Designing a minibinder against a THUMP domain-containing protein

The target is a THUMP domain-containing protein from the TACK group, or possibly one domain of it.

Target sequence: MLSDNRPGGREVPLEEFNLLVSTPRGREHDACSELWFLLGEVGDERAEVDVTPVKGLICAKTALDPFEVIKRFRQLLAERPEEFRLIQRVIPIERVVRTELNAIAEVARELALAKIPPGEKFRITVEKRHTQLGTMDIIKAAAEGIDRPVDLRNPQWIVLIEVVGALTGISVIRPDDIMSVPKERGKGKR

Starting binder sequence: DPNSRVRTVIKITVRIDGRTIRVEIRRRGNIIFITVRADGRVIIRIFRNGVLIKTFNFFDPDLQ

Backbone model:
């Protein structure tokens, strides 16, 4: 692997990530430095952070549990809100697969059955970016084989499918596990 | 704490031989971020107390 196929001295975009983070369009590179710095502040000084092919979306691979990162980021936002200049939504990702219906369905089923207790309710949420796959096709494929009740209004769990071009991140989360900096800013300062 | 805020300290645009080079220096306390943009390349260097601790080296041909 000569230079790991890194054109122009830059790493090939990450093929594995456990955080997806939204940013203002046109600020992705500066947001990478912010995210890297914030991850260092919460205990990971060696995170890999990179842009994605999607404008306004960056990604990271951290050695920390991404759900713990969100907890620590929420604490940091309450304490030092000015350090969150560019990152907006912070999305925990558990598995990354190629964007193909069978690959998505297999991982979604595996994670859902491992994490969702019998009798607890879920829904599937799909965010599509740069794919020809139909949204309903993704939902039908991912729902097949998940023997848990569905509740579109008040699920205890979300099977989250985040398509980022050729790669798809999959996570099984609680409804409040996605951090939104704009919505959460100032909530601890009443 | 004003020293915890990220501030743009210097922003320079230079044209040399038809090339545009943009330099931005930002500071947060003892952390300095130096960003150089030229020819679709974005290099960000982060220093703590004058010691280089991180380099990003991006190439995006859509950047000018």
């Amino acid at each position: 692997m000569l230079s790991d196929n890194r054109p122009g001295g830059r790493e090939v975009p990450l093929e594995e990530f456990n955080l997806l983070v939204s940013t203002p369009r046109g600020r992705e590179h500066d947001a990478c430095s912010e995210l890297w710095f914030l991850l260092g502040e919460v205990g990971d000084e060696r995170a890999e952070v990179d842009v994605t092919p999607v404008k306004g979306l960056i990604c990271a691979k951290t050695a920390l549990d991404p759900f713990e990162v969100i907890k620590r980021f929420r604490q940091l936002l309450a304490e030092r809100p000015e350090e969150f200049r560019l990152i907006q939504r912070v999305i925990p990702i558990e598995r990354v697969v190629r964007t193909e219906l069978n690959a998505i369905a297999e991982v979604a089923r595996e994670l859902a059955l491992a994490k969702i207790p019998p009798g607890e309710k879920f829904r599937i949420t799909v965010e599509k970016r740069h794919t020809q796959l139909g949204t309903m096709d993704i939902i039908k494929a991912a729902a097949e084989g998940i023997d848990r009740p569905v509740d579109l209004r008040n699920p205890q769990w979300i099977v989250l499918i985040e398509v980022v071009g050729a790669l798809t991140g999959i996570s099984v989360i609680r409804p409040d596990d996605i951090m939104s900096v704009p919505k959460e800013r100032g909530k601890g300062k009443r | 704490d004003p020293n915890s805020r990220v501030r743009t300290v210097i922003k320079i645009t230079v044209r040399i031989d038809g090339r545009t080079i943009r330099v931005e220096i930002r500071r947060r306390g003892n952390i300095i971020f130096i960003t150089v943009r030229a020819d679709g390349r974005v290099i960000i260097r982060i220093f703590r107390n004058g010691v280089l601790i991180k380099t990003f080296n991006f190439f995006d041909p859509d950047l000018q």

All structures and binding outcomes here are computed predictions, not measurements.

Step 1. I53->L + F56->L + F59->Y on the binder: predicted binding is down against the parent, the best design so far, which here is the starting sequence. In the parent's fifth strand, I53 rests on target W36, F56 lies against target C32, S33, W36 and V49, and F59 has no stable partner. The variant cannot be placed reliably on the target. Losing the ring at position 56 is a plausible cause, but the three replacements are not separated.

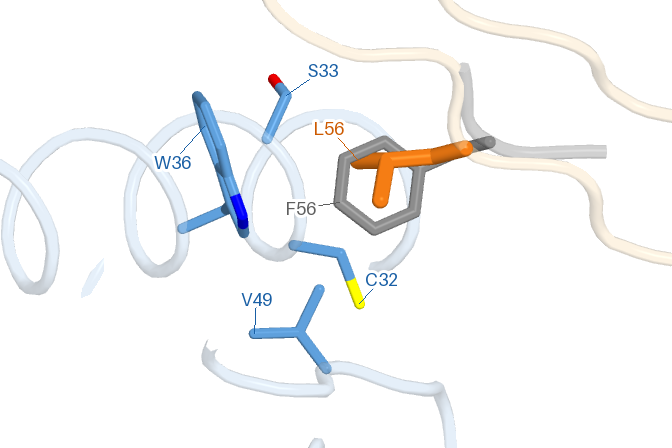
Binder F56->L near target C32, S33, W36 and V49, with the old side chain in gray, the new one in orange and target residues in blue. Throughout, dashed lines are the polar contacts of just the one model drawn; a bond that most other predictions lack is treated as absent in the text.

Step 2. Swapping in F59->P is predicted to weaken binding. Binder F59 makes no lasting contact with the target, yet with proline the bound arrangement becomes uncertain, so lost contacts do not explain the result. Proline restricts the backbone and may disturb neighboring binder F58, which lies on target H29 and C32.

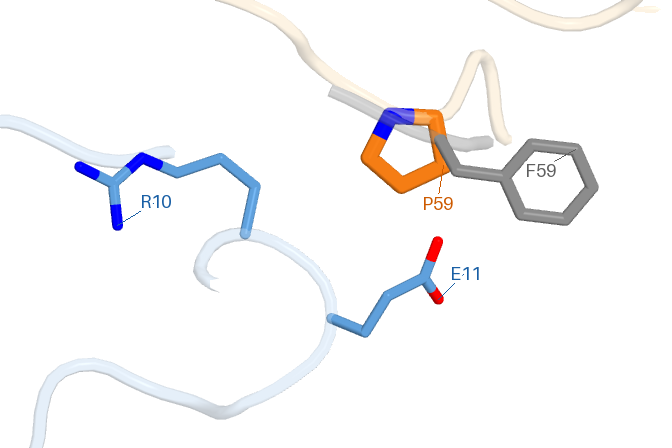
Binder F59->P, with target R10 and E11.

Step 3. With F56->Y, binding is expected to decrease sharply relative to the parent. Tyrosine adds only a hydroxyl to the ring that meets target C32, S33, W36 and V49, but no dependable complex emerges. A buried hydroxyl needs both room and a hydrogen-bond partner, and we can infer that this largely nonpolar patch fails to offer one or both.

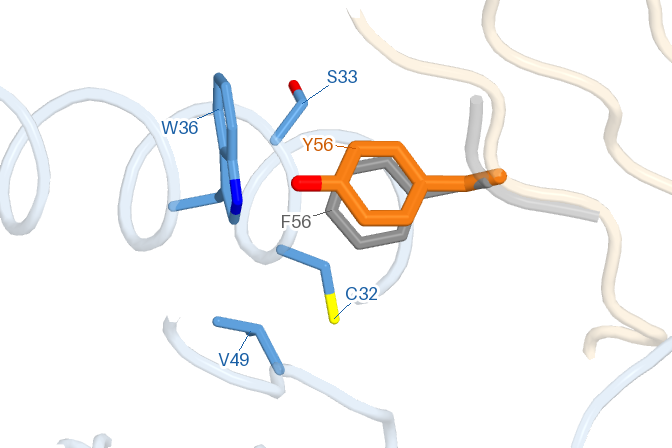
Binder F56->Y laid onto the parent's pose, with target C32, S33, W36 and V49.

Step 4. In mutant K54->F, predicted target binding is greatly diminished. Binder K54, in the fifth strand, leans on target W36, whereas the variant has no well-defined position on the target. Lysine can lay its long, flexible chain along an indole ring while keeping its charge in water. A rigid phenyl ring may not fit the same space, despite being more hydrophobic.

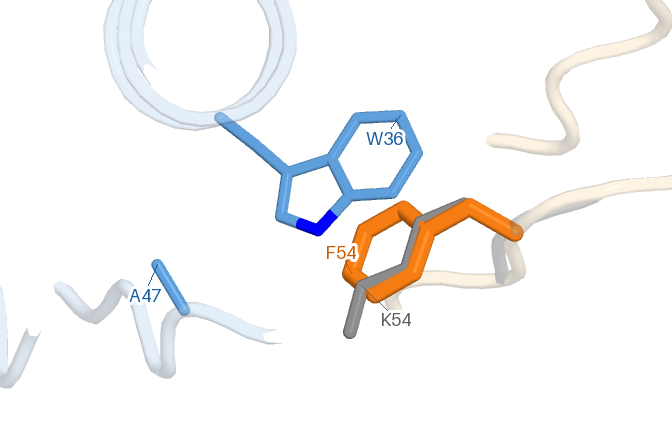
Binder K54->F superimposed on the parent's pose, with target W36 and A47.

Step 5. S4->D + F58->D + D60->K on the binder: computed binding is far below the parent's. Binder loop residue S4 hydrogen-bonds to target E82, F58 covers target H29 and C32, and loop residue D60 grazes target H29. The variant's contacts cannot be assigned with confidence. Aspartate at position 4 could repel target E82, and at position 58 it trades a broad ring for a small charged group; either could contribute.

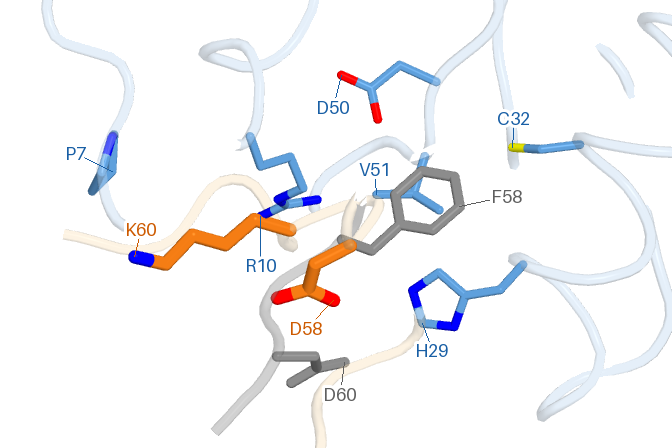
Binder F58->D + D60->K laid onto the parent's pose, with target P7, R10, H29, C32, D50 and V51.

Step 6. Swapping in I16->V is predicted to make a stronger binder. Position 16 lies in the binder's first strand, and neither isoleucine nor valine holds a contact with the target, so the interface does not explain the gain. Valine keeps the branched shape that suits a strand, and its smaller size may act through the binder's own fold. This variant becomes the parent.

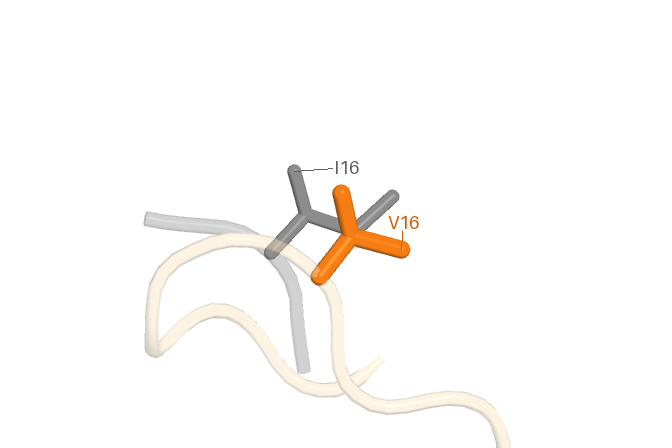
Binder I16->V, with no target residue close enough to be drawn.

Step 7. With R5->K + F33->M + N57->D, binding is expected to fall steeply relative to the new parent. Binder F33, in the third strand, sits against S33 of a target helix; binder N57 only brushes target G9, and loop residue R5 now has no regular partner. The variant finds no convincing placement. Flexible methionine may cover the helix less well than a flat ring, though its effect is not isolated.

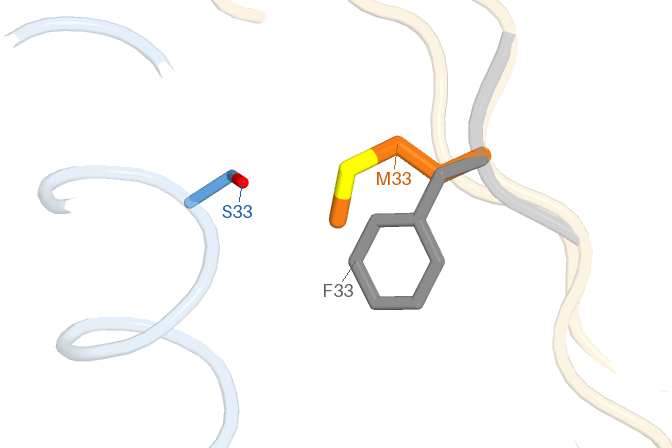
Binder F33->M overlaid on the parent's pose, with target S33.

Step 8. In mutant R5->A + R37->D + R41->P, modelled binding is greatly diminished. Of these binder arginines, only R37 in the third strand engages the target consistently, through a salt bridge to D30. The variant yields no trustworthy complex. Aspartate would turn that attraction into repulsion, while proline at position 41 could distort the binder's fourth strand, and the step cannot distinguish these explanations.

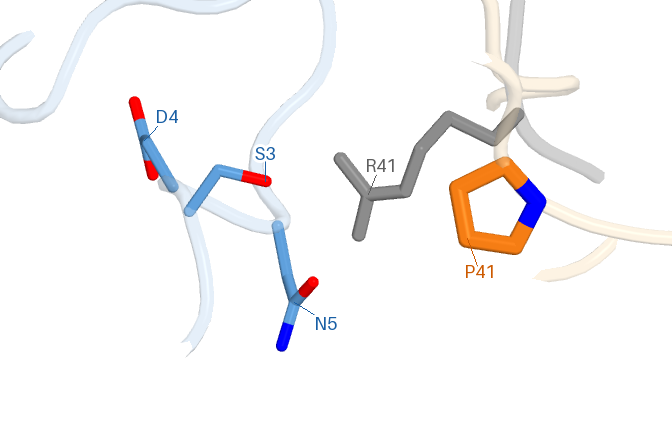
Binder R41->P laid onto the parent's pose, with target S3, D4 and N5.

Step 9. I44->V on the binder: predicted binding is far down against the parent. Binder I44, in the fourth strand, fits against target H29 and S33, and with valine the binding mode is unresolved. Removing one carbon probably leaves the side chain short of the helix. Note that the same chemical change helps at binder position 16: how conservative a replacement is depends on where it sits.

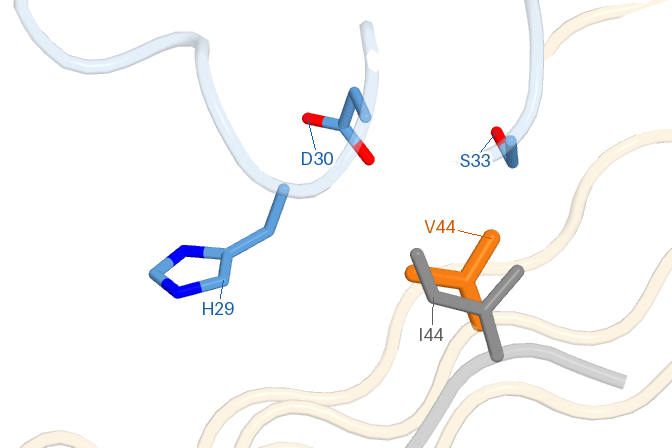
Binder I44->V, with target H29, D30 and S33.

Step 10. Swapping in R5->K + I31->E + F56->A is predicted to leave a much weaker binder. In the parent, I31 of the third strand meets target F37, F56 meets target C32, S33 and W36, and R5 has no settled contact. The variant cannot be positioned with any certainty. Glutamate would put a charge against a nonpolar ring and alanine would remove most of the side chain at position 56, so hydrophobic packing may suffer in both places.

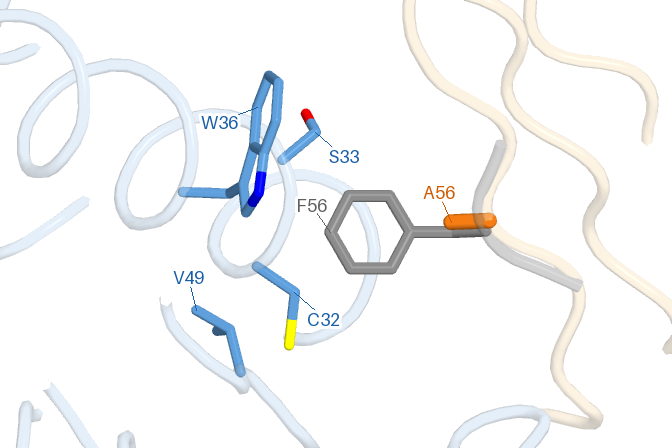
Binder F56->A superimposed on the parent's pose, with target C32, S33, W36 and V49.

Step 11. With R41->L + I44->Y + R48->L, binding is expected to decrease greatly. All three lie in the binder's fourth strand, but only I44 has stable target partners, H29 and S33. How the variant would sit is unclear. Read alongside step 9, this suggests a close fit at position 44, with valine too small and tyrosine too large, although the arginine replacements may also matter.

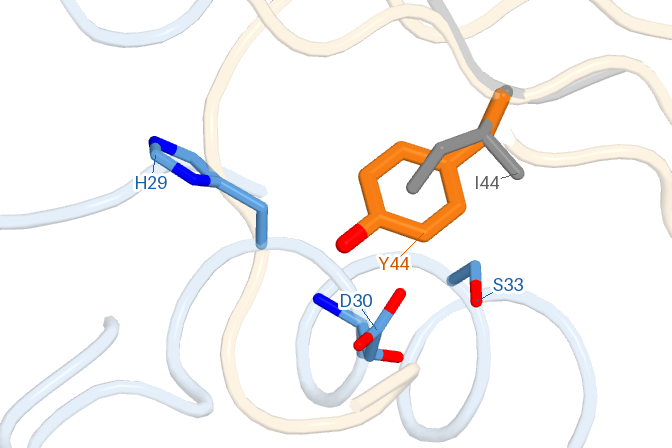
Binder I44->Y overlaid on the parent's pose, with target H29, D30 and S33.

Step 12. In mutant N57->E, predicted target binding is diminished. Binder N57, in the fifth strand, skims target G9, whereas glutamate keeps no regular contact. On either side, binder F56 gains target V49 and binder F58 gains target V51. Extra contacts therefore do not guarantee a better prediction, and here they leave the decline largely unexplained.

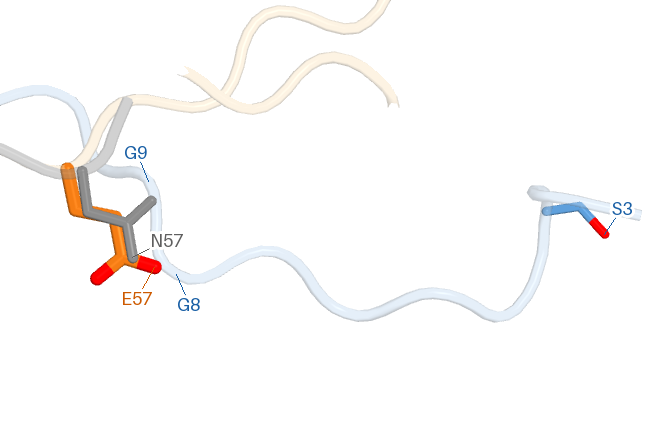
Binder N57->E, with target S3, G8 and G9.

Step 13. N57->Q on the binder: computed binding is down against the parent. Glutamine also gives up the light touch on target G9, and binder F58 again reaches target V51. Because glutamine is neutral, negative charge cannot explain both results. Both side chains are longer than asparagine, so length or local backbone preference is a more plausible common cause.

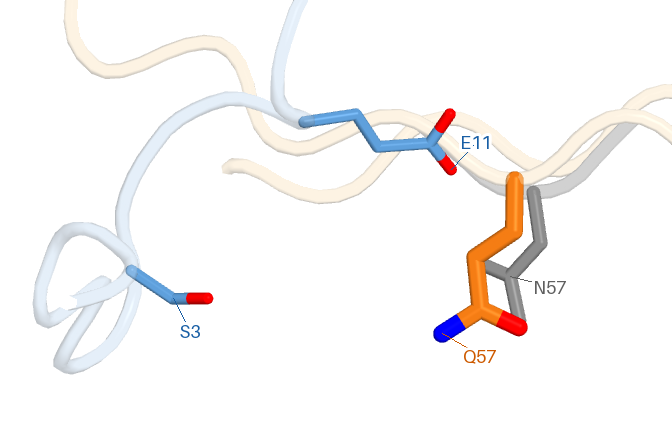
Binder N57->Q, with target S3 and E11.

Step 14. Swapping in R7->W + I12->A + R45->S is predicted to make a much stronger binder. Binder loop residue R7 has no stable partner, but W7 lies against target E83 and hydrogen-bonds to it, as suits a broad ring with an NH donor. Binder positions 12 and 45, in the first and fourth strands, hold no target contact before or after. Elsewhere, binder R5 meets target R80, binder R48 forms a salt bridge with target E45, and binder I44 loses target H29. W7 is the most visible candidate for the gain, but is not tested alone. All three replacements join V16 in the new parent.

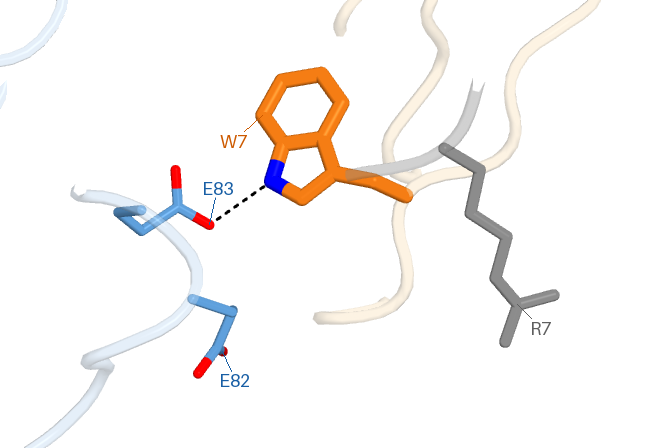
Binder R7->W, with target E82 and E83.

Step 15. With F59->P, binding is expected to stay about level with this parent. Binder F59 has no lasting contact, while proline just reaches target H29; the binder shifts, and its I44 regains target H29. The same replacement is unfavorable in step 2, which suggests that its effect depends on the rest of the sequence. It is not carried forward.

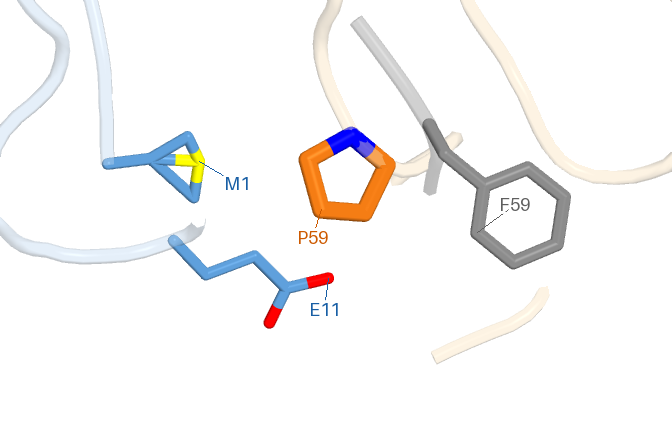
Binder F59->P, with target M1 and E11.

Step 16. In mutant R26->W, predicted target binding is enhanced. Binder R26, in the second strand, presses against target R85, bringing positive charges together. Tryptophan keeps the contact, probably relieving repulsion while offering an aromatic face to the cation. The binder also shifts: its W7 leaves target E83 to lie on target R85 and hydrogen-bond to the backbone of target E82, its R5 meets target E82, and its R48 loses the salt bridge to target E45. This variant becomes the parent.

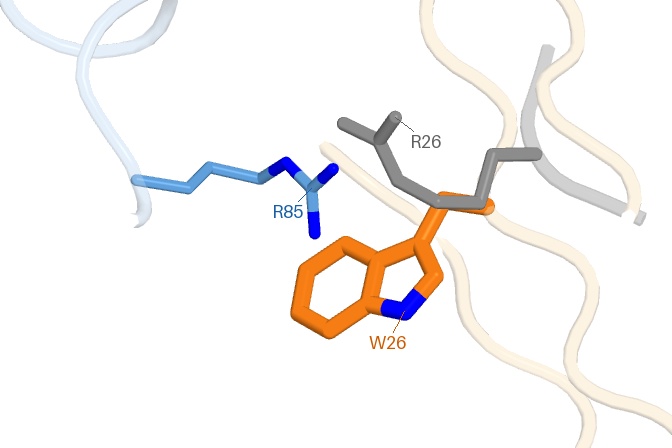
Binder R26->W, with target R85.

Step 17. F59->D on the binder: modelled binding is essentially flat against the parent. Binder F59 now grazes target R6, and aspartate makes similarly faint contact with target G8, G9 and H29. When a large ring and a small acid perform alike, the side chain probably contributes little to the interface. The parent is retained.

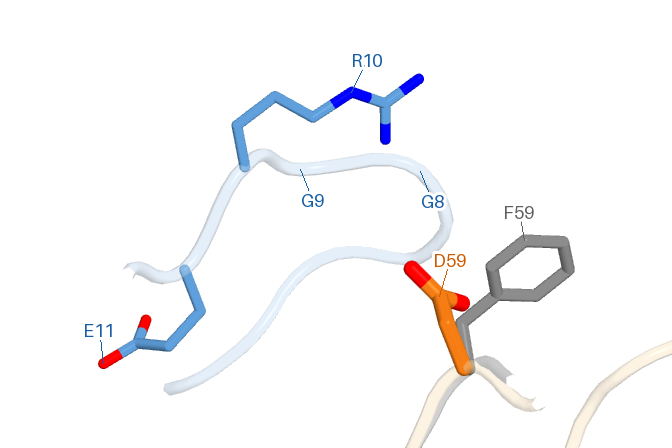
Binder F59->D, with target G8, G9, R10 and E11.

The best design overall comes from step 16 and carries R7->W + I12->A + I16->V + R26->W + R45->S. It is predicted to bind far better than the starting design, with a confidently modelled interface.

Final binder sequence: DPNSRVWTVIKATVRVDGRTIRVEIWRRGNIIFITVRADGRVIISIFRNGVLIKTFNFFDPDLQ

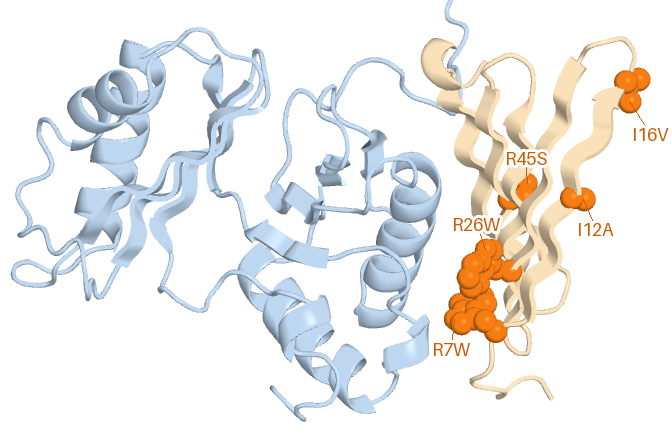
The whole final complex, with the target in pale blue, the binder in pale orange and the side chains that differ from the start as orange spheres.

What does this target want from a binder? Along the target helix bearing H29, C32, S33, W36 and F37, the predictions favor a closely fitted, mostly hydrophobic sheet. The binder supplies rings at F33, F56 and F58, branched side chains at I31, V42, I44, I46 and I53, and the flexible chain of K54. Single replacements give the clearest support for keeping I44, K54 and F56.

Near target E82 and R85, the predictions favor tryptophan at binder position 26 and, less directly, at position 7. Polar partners complete the modelled interface: binder R5, R28, R37 and R48 pair with target E82, E83, D30 and E41, respectively, binder E24 and D62 pair with target R27 and K55, and binder T35 hydrogen-bonds to target D30.

On the binder, the predictions argue against shortening I44, adding a hydroxyl to F56, putting phenylalanine at 54, lengthening N57, or leaving arginine at 26 to face target R85. Acids at binder positions 31, 37 and 58 also look unfavorable, though they appear only alongside other replacements. Binder position 59 is predicted to tolerate change in the later designs, whereas the face against the target helix is best left intact.